# Residue replacements in a minibinder for a CopG family regulator

The starting design was a 68-residue minibinder with three helices and two strands, modelled against a CopG family transcriptional regulator from Pseudomonadota.

Target: MATDDKRKSGGGKLSRSETVTVRLDPKLRYLAELAARKQRRTLSSYIEWAIEESLNAVVIEEDKIFDGKNNLSVAGAASSLWDVDEPDRFVKLAIRYSDMLTHEEQILWKLIRENGLLWHGKYSNNTSGEWVWRVEEESLNVEYLREYWEAFKAVANGKAKKDTLPTWFKNPPAF

Starting design: MAELKGMTFVEILEHFGLHAEYDPETGEYRISYETQRKLFKALGYTDEEIDAQFARNRARQAAEDAAQ

The predicted pose of the binder on its target:
């Protein structure tokens, strides 16, 4: 009921809704139209419902202990993957499932992961004095990532030069 | 000089023939004291300037660790 169809009736022009154009096999579309009529909803509402239901069946993380009994579905991972802010959402995916990134997303992730200004680090308490940082959500300076997000994307796509990214150096560099 | 602008920290290290240790299992990057010194020397700092900065950084970290 929180996902009540009031959004559909009250928000035919909601800024959060996105339109996707898909090409459907004619038989599939016809049957989906009939199913929507049976459920007393529009075709688009039926498609959205069907997508939501199907997310329970798509495994994002396999449980190797019990032959899939404890598999994690995309639906089950939603709270750990979703964020309204695109930069935050990207990092959540990249940290957890880097093997799911597209090639262009891998380029973007490398730029972000290796930009030391974005990550909190500390000096190790060992005698060597090593500087250490972890690529994890708790270490991320999310305000800097959000500020430079469009620059990071533009550089990763080859549309901007790297010198638009935040510089690491101060005098002397802070780790 | 201008080519360093916009580089990631790892790219800057590689520009000077240096490397950060990366552990993909933990997501941890690690840079030894010797590697840090080589980088700062390549950037034009003297050993005395580097020693002073490292001493300050270690004192800050020790104070932060003690305050936990």
């Amino acid at each position: 009921m929180a996902t009540d169809d009031k959004r559909k009736s009250g928000g035919g022009k909601l800024s959060r809704s996105e339109t996707v154009t898909v090409r459907l096999d004619p038989k599939l579309r016809y049957l989906a139209e009939l199913a929507a009529r049976k459920q007393r909803r529009t075709l688009s509402s039926y498609i959205e419902w069907a997508i939501e239901e199907s997310l329970n069946a798509v495994v994002i993380e396999e449980d190797k202990i019990f032959d899939g009994k404890n598999n994690l579905s995309v639906a089950g991972a939603a709270s750990s993957l979703w964020d309204v802010d695109e930069p935050d959402r990207f990092v959540k995916l990249a940290i957890r499932y880097s093997d799911m990134l597209t090639h262009e997303e891998q380029i973007l992730w490398k730029l972000i992961r290796e930009n030391g200004l974005l990550w909190h680090g500390k000096y190790s308490n060992n005698t060597s004095g090593e500087w250490v940082w972890r690529v994890e959500e708790e270490s991320l300076n999310v305000e800097y990532l959000r500020e430079y997000w469009e620059a990071f994307k533009a550089v990763a796509n080859g549309k901007a030069k790297k010198d638009t990214l935040p510089t690491w150096f101060k005098n002397p560099p802070a780790f | 000089m201008a080519e360093l602008k916009g580089m990631t920290f790892v790219e800057i290290l590689e520009h000077f023939g240096l490397h950060a240790e990366y552990d993909p299992e933990t997501g941890e990057y690690r840079i030894s004291y010797e590697t840090q010194r080589k980088l700062f020397k390549a950037l034009g700092y003297t050993d005395e300037e580097i020693d002073a900065q490292f001493a300050r950084n270690r004192a800050r970290q020790a104070a932060e660790d003690a305050a936990q």

The binder's second strand paired with the target's strand around W131 and W133. Its first helix rested on target E114, W133 and W168, its second reached target F169 and F175, and its third lay against the target loop holding K122 and Y123.

All structures and outcomes here were computed, and none was measured. Each step altered the working design, the best one up to that point, and was compared with it.

## Step 1: E11N

E11N scored below the starting design. Binder E11, in the first helix, had formed a salt bridge with target K162 while sitting near the like-charged target E114. Neutral asparagine would remove both attraction and repulsion. The variant had no reliable pose, suggesting that the attraction mattered more.

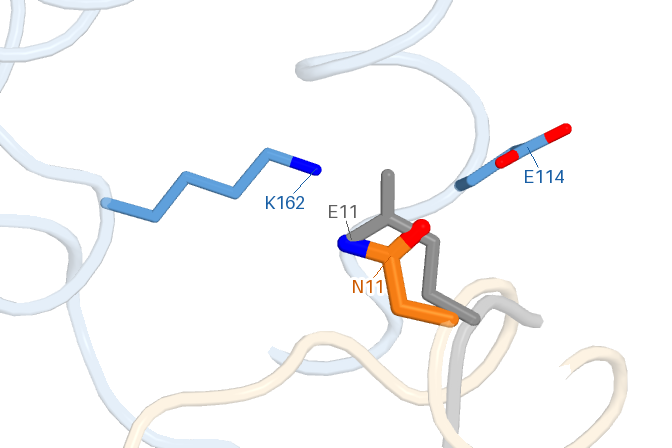
E11N overlaid on the earlier pose near target E114 and K162, with the old side chain gray, the new one orange and target residues blue. These views use one predicted model apiece and draw its polar contacts as dashes; the text goes by what most predictions agree on, which may be fewer bonds.

## Step 2: G6P + E11R

With G6P + E11R, predicted binding was reduced, and the model could not settle on a placement. Binder G6 had grazed target K162, D163, L165 and T167 from a loop. Proline restricts the backbone, and arginine would put positive charge near target K162, so either could have been responsible.

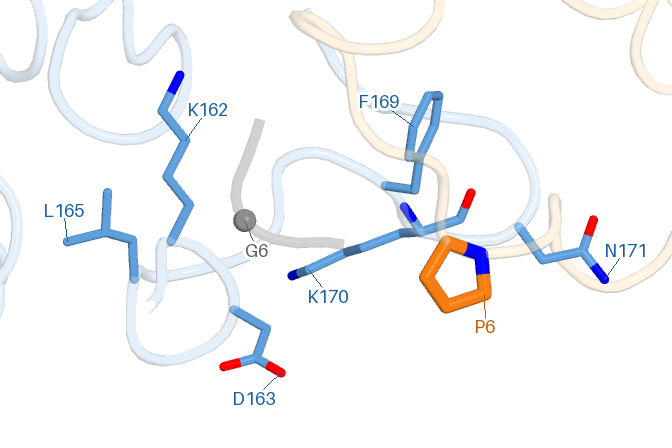
G6P overlaid on the earlier pose near target K162, D163 and L165.

## Step 3: Q53M + Q61Y

The calculation disfavored Q53M + Q61Y. In the binder's third helix, Q53 had touched target P172, while Q61 had lain against target K122 and Y123 and hydrogen-bonded to the latter's backbone. The variant's pose was uncertain, and the two effects could not be separated.

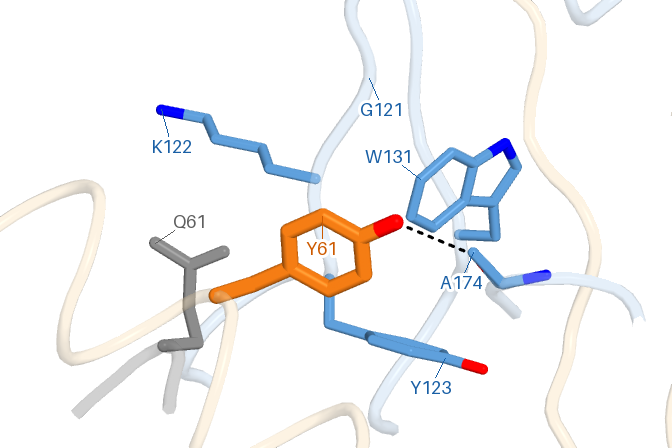
Q61Y with target K122, Y123 and W131.

## Step 4: F9L

F9L strengthened the modelled interaction and entered the working design. Leucine kept phenylalanine's contacts with target G116, W133, W168 and F175, although the backbone hydrogen bond to target E114 dropped out. Binder R58 also gained contact with target Y123. A smaller hydrophobic side chain may have fitted this aromatic pocket more comfortably.

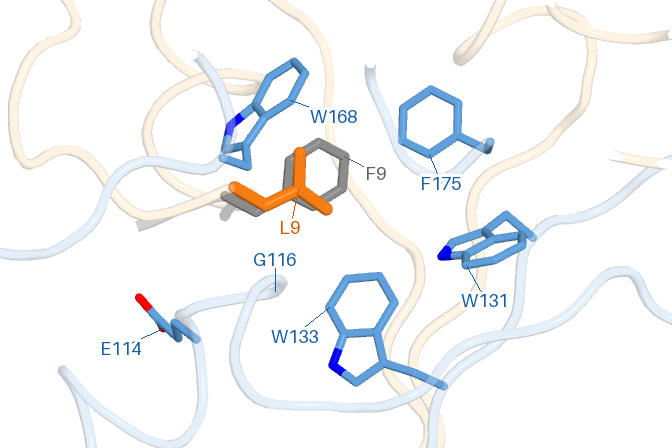
F9L among target W133, W168 and F175.

## Step 5: L43F + Q61R

L43F + Q61R scored below the working design and gave no dependable pose. Binder L43, in the second helix, had nestled against target W168 and F169, where a ring might have been too bulky. Arginine at 61 would also bring positive charge toward target K122. Neither explanation was tested alone.

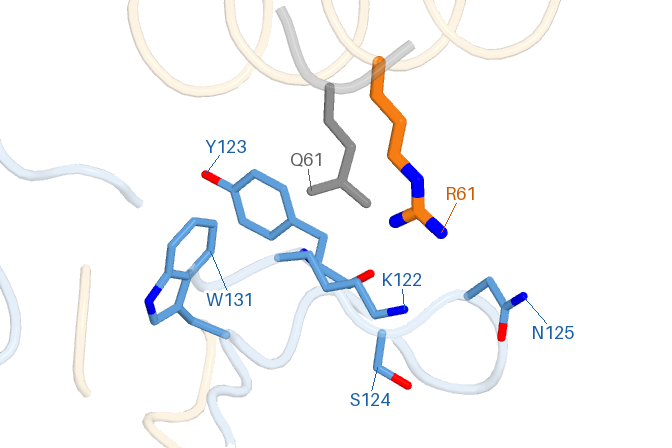
Q61R overlaid on the earlier pose near target K122 and Y123.

## Step 6: I31Y

I31Y weakened the modelled interaction. On the binder's second strand, I31 had touched target W131, W133 and F175. Tyrosine retained only W131, including their backbone hydrogen bond. Binder Y33 gained contacts with target Y123 and S128, but binder L9 lost target F175 and binder Q36 lost its bond to the target G129 backbone. The larger ring apparently disturbed its neighbors.

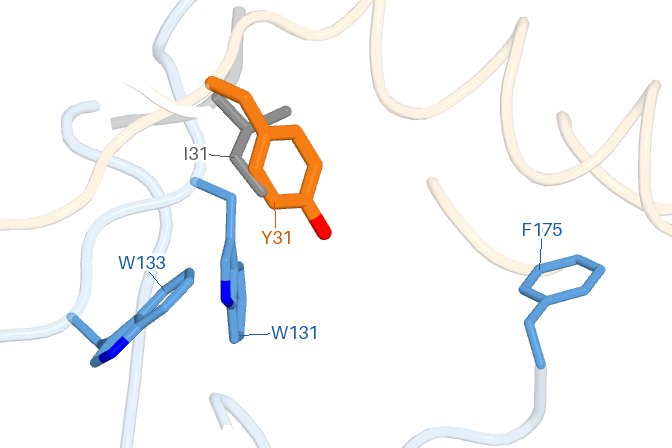
I31Y with target W131, W133 and F175.

## Step 7: T8S + R60E

Predicted binding fell with T8S + R60E, and the binder's position became uncertain. Binder T8, just before the first helix, had rested on target E114 and N115, and binder R60 had hydrogen-bonded to the target A174 backbone. Serine lacks threonine's methyl group, and glutamate cannot donate hydrogen bonds as arginine does. Either loss could have mattered.

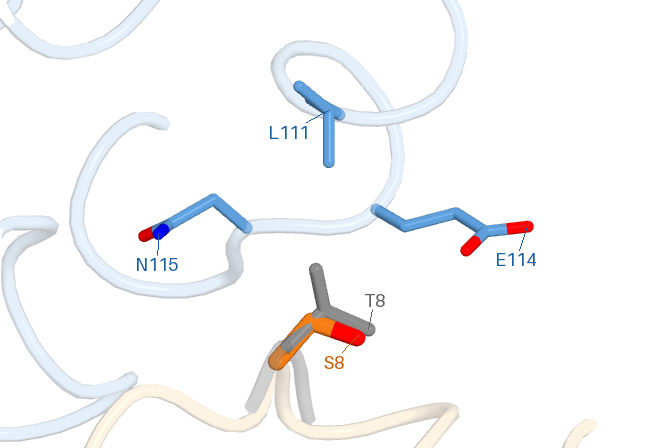
T8S beside target L111, E114 and N115.

## Step 8: L9F + I12F

L9F + I12F was disfavored by the calculation. Phenylalanine at binder position 9 restored the backbone bond to target E114 but lost target G116 and F175. Binder F12 touched target W168, as isoleucine had. Binder T8 and R58 lost target N115 and Y123, respectively. The result agreed with step 4, though it could not show what F12 contributed.

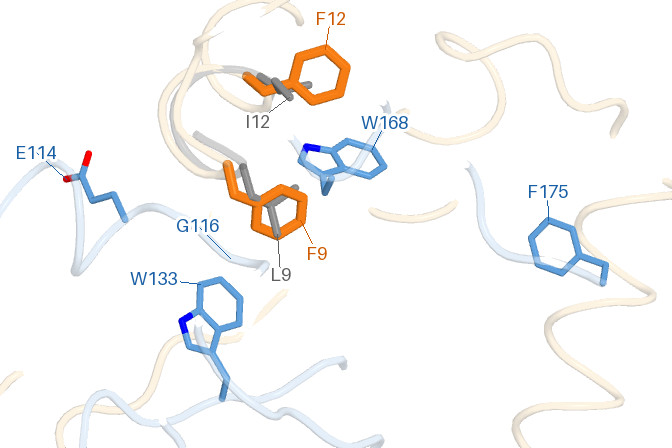
L9F + I12F near target W133, W168 and F175.

## Step 9: A66D

A66D scored above the working design and was carried forward. Neither residue at this position, near the binder's C-terminus, had a stable contact with the target. Elsewhere, binder Y45 gained a hydrogen bond to target N171 and binder Q53 met target P172, while binder L4 left target F169. The contacts offered no direct explanation.

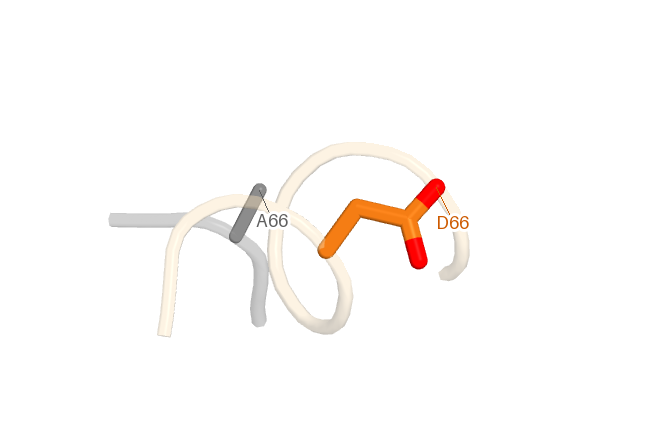
A66D, with no target residue close enough to draw.

## Step 10: Q61Y

Q61Y alone sharply reduced predicted binding, leaving no trustworthy pose. Binder Q61 had still been lying against target K122 and Y123, bonded to the Y123 backbone. Its slim, neutral amide seemed to suit that loop better than a rigid ring, so Q61Y might also account for step 3.

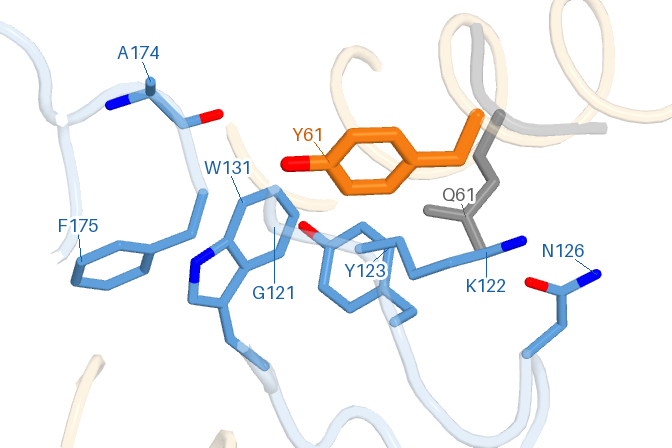
Q61Y overlaid on the earlier pose near target K122, Y123 and W131.

## Step 11: G6W

G6W scored far below the working design and could not be placed with confidence. Binder G6 had only brushed target K162, L165, P166 and W168. The loop may have needed glycine's small size or backbone freedom, which would also fit the proline variant in step 2.

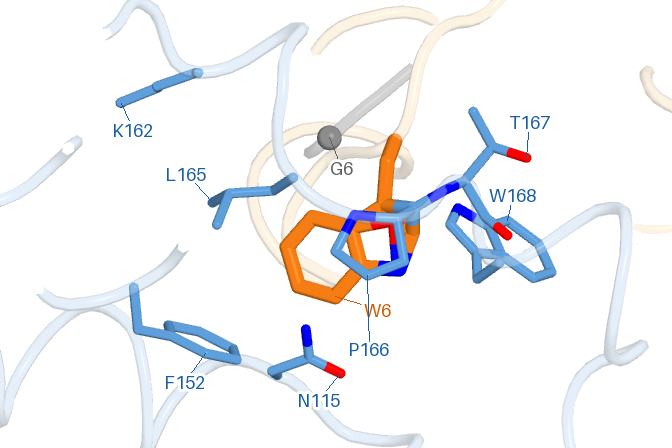
G6W near target K162, L165, P166 and W168.

## Step 12: I31V

The modelled interaction became much weaker with I31V, and the pose was unresolved. Binder I31 had been lodged against target W131 and W133. Valine suits strands but is one carbon shorter. Taken with step 6, this suggested a close size requirement.

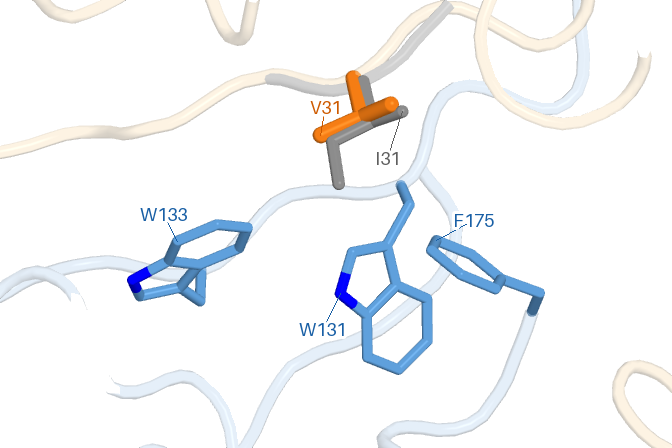
I31V beside target W131, W133 and F175.

## Step 13: F40L + Q53M

F40L + Q53M improved predicted binding, and both replacements were kept. In the binder's second helix, L40 preserved the contacts with target P173 and F175. Binder M53 met target P173, whereas glutamine had met P172. Binder R30 gained contact with target E130, while binder Y45 and N57 lost hydrogen bonds to target N171 and F175. Flexible nonpolar side chains plausibly suited this proline-rich stretch, but the credit could not be divided.

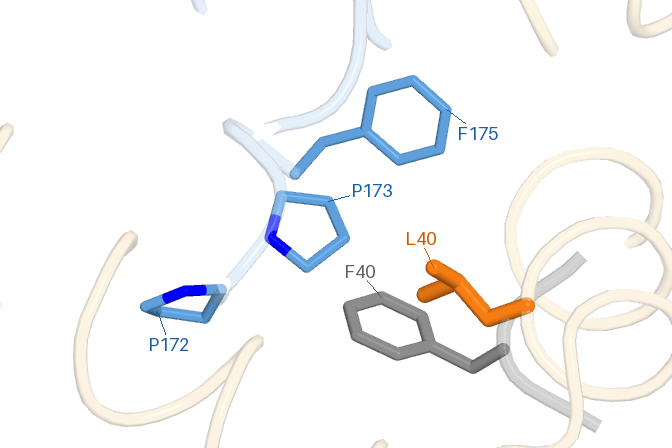
F40L with target P172, P173 and F175.

## Step 14: Y22F + G27N

The calculation favored Y22F + G27N, and the pair joined the working design. On the binder's first strand, F22 gave up tyrosine's glancing contact with target R113. Binder N27 kept glycine's backbone bond to target V135, and binder L40 lost target F175. These contacts did not explain the gain.

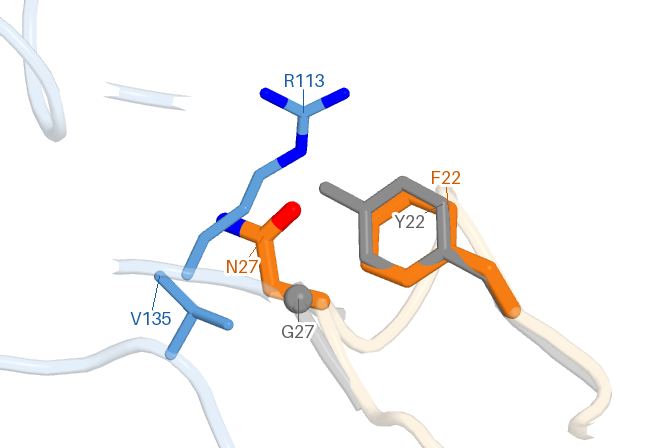
Y22F + G27N near target R113 and V135.

## Step 15: Q36F

Q36F was strongly disfavored by the calculation. In the binder's second helix, phenylalanine still touched target W131 and F175 but could not make glutamine's hydrogen bond to the target G129 backbone. Binder Y33 shifted from target S128 to Y123 and G129, binder L39 lost target F175, and binder R58 lost its bond to target T127. The site appeared to need a polar tip despite its aromatic surroundings.

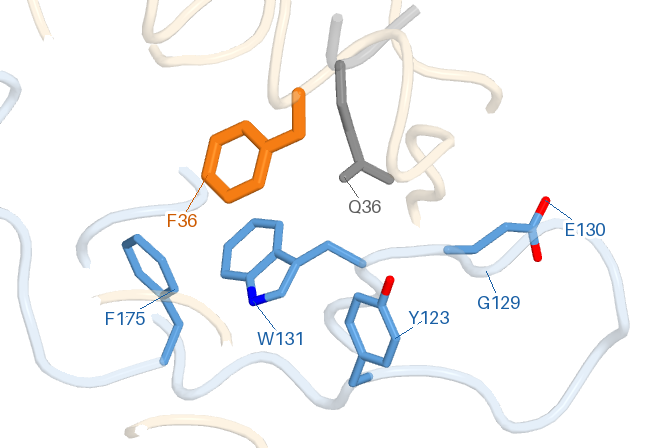
Q36F among target G129, W131 and F175.

## Step 16: L4P + N27G

Predicted binding dropped steeply with L4P + N27G. Binder loop position 4 had no lasting target contact before or after, and position 27 kept its backbone bond to target V135. However, binder V10, Y29 and Y33 lost target W133, E114 and S128, respectively. Altered backbone preferences at either position might have shifted the fit.

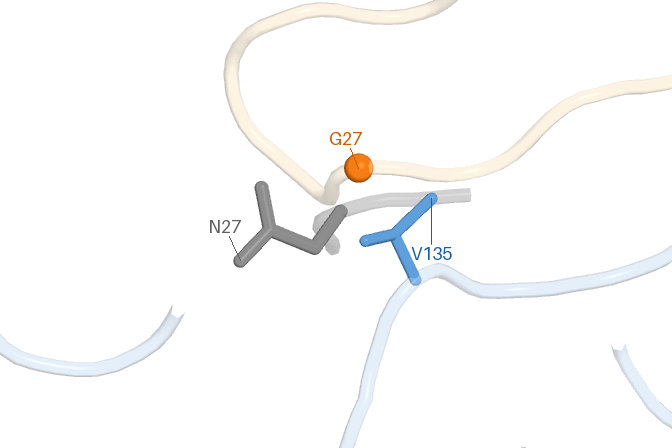
N27G beside target V135.

## The final design and what this target wants

The best design came from step 14 and carried F9L + Y22F + G27N + F40L + Q53M + A66D. It scored far above the start, with a confidently predicted interface in which L9 again made the backbone bond to target E114.

Final design: MAELKGMTLVEILEHFGLHAEFDPETNEYRISYETQRKLLKALGYTDEEIDAMFARNRARQAAEDDAQ

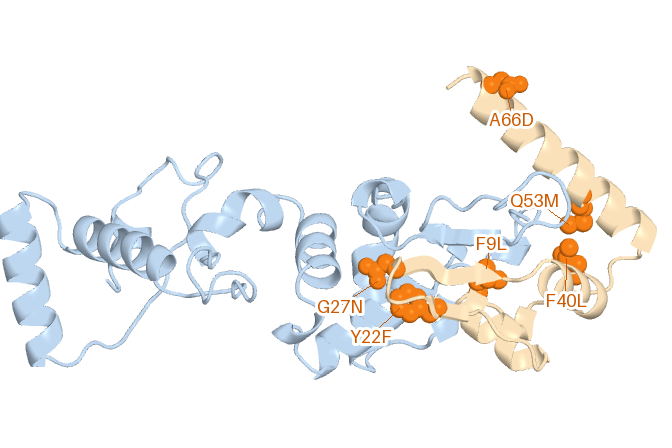
The final complex, with the target pale blue, the binder pale orange and side chains that differ from the start as orange spheres.

The predictions favored a binder that paired its strand, through positions 27, 29 and 31, with target V135, W133 and W131. They also favored medium-sized aliphatic side chains against the target's aromatic patch of W131, W133, W168 and F175, especially leucine at binder position 9 and isoleucine at 31. Binder L40 and M53 were favored together near target P173, while support for keeping T8, I12, L43 and R60 came only from paired replacements.

Around that core, the calculations preferred glycine at binder position 6, glutamate at 11 facing target K162, and glutamines at 36 and 61 to bond with the target backbone at G129 and Y123. They argued against removing the negative charge at 11, shortening the side chain at 31, or placing aromatic rings at 6, 9, 31, 36 or 61.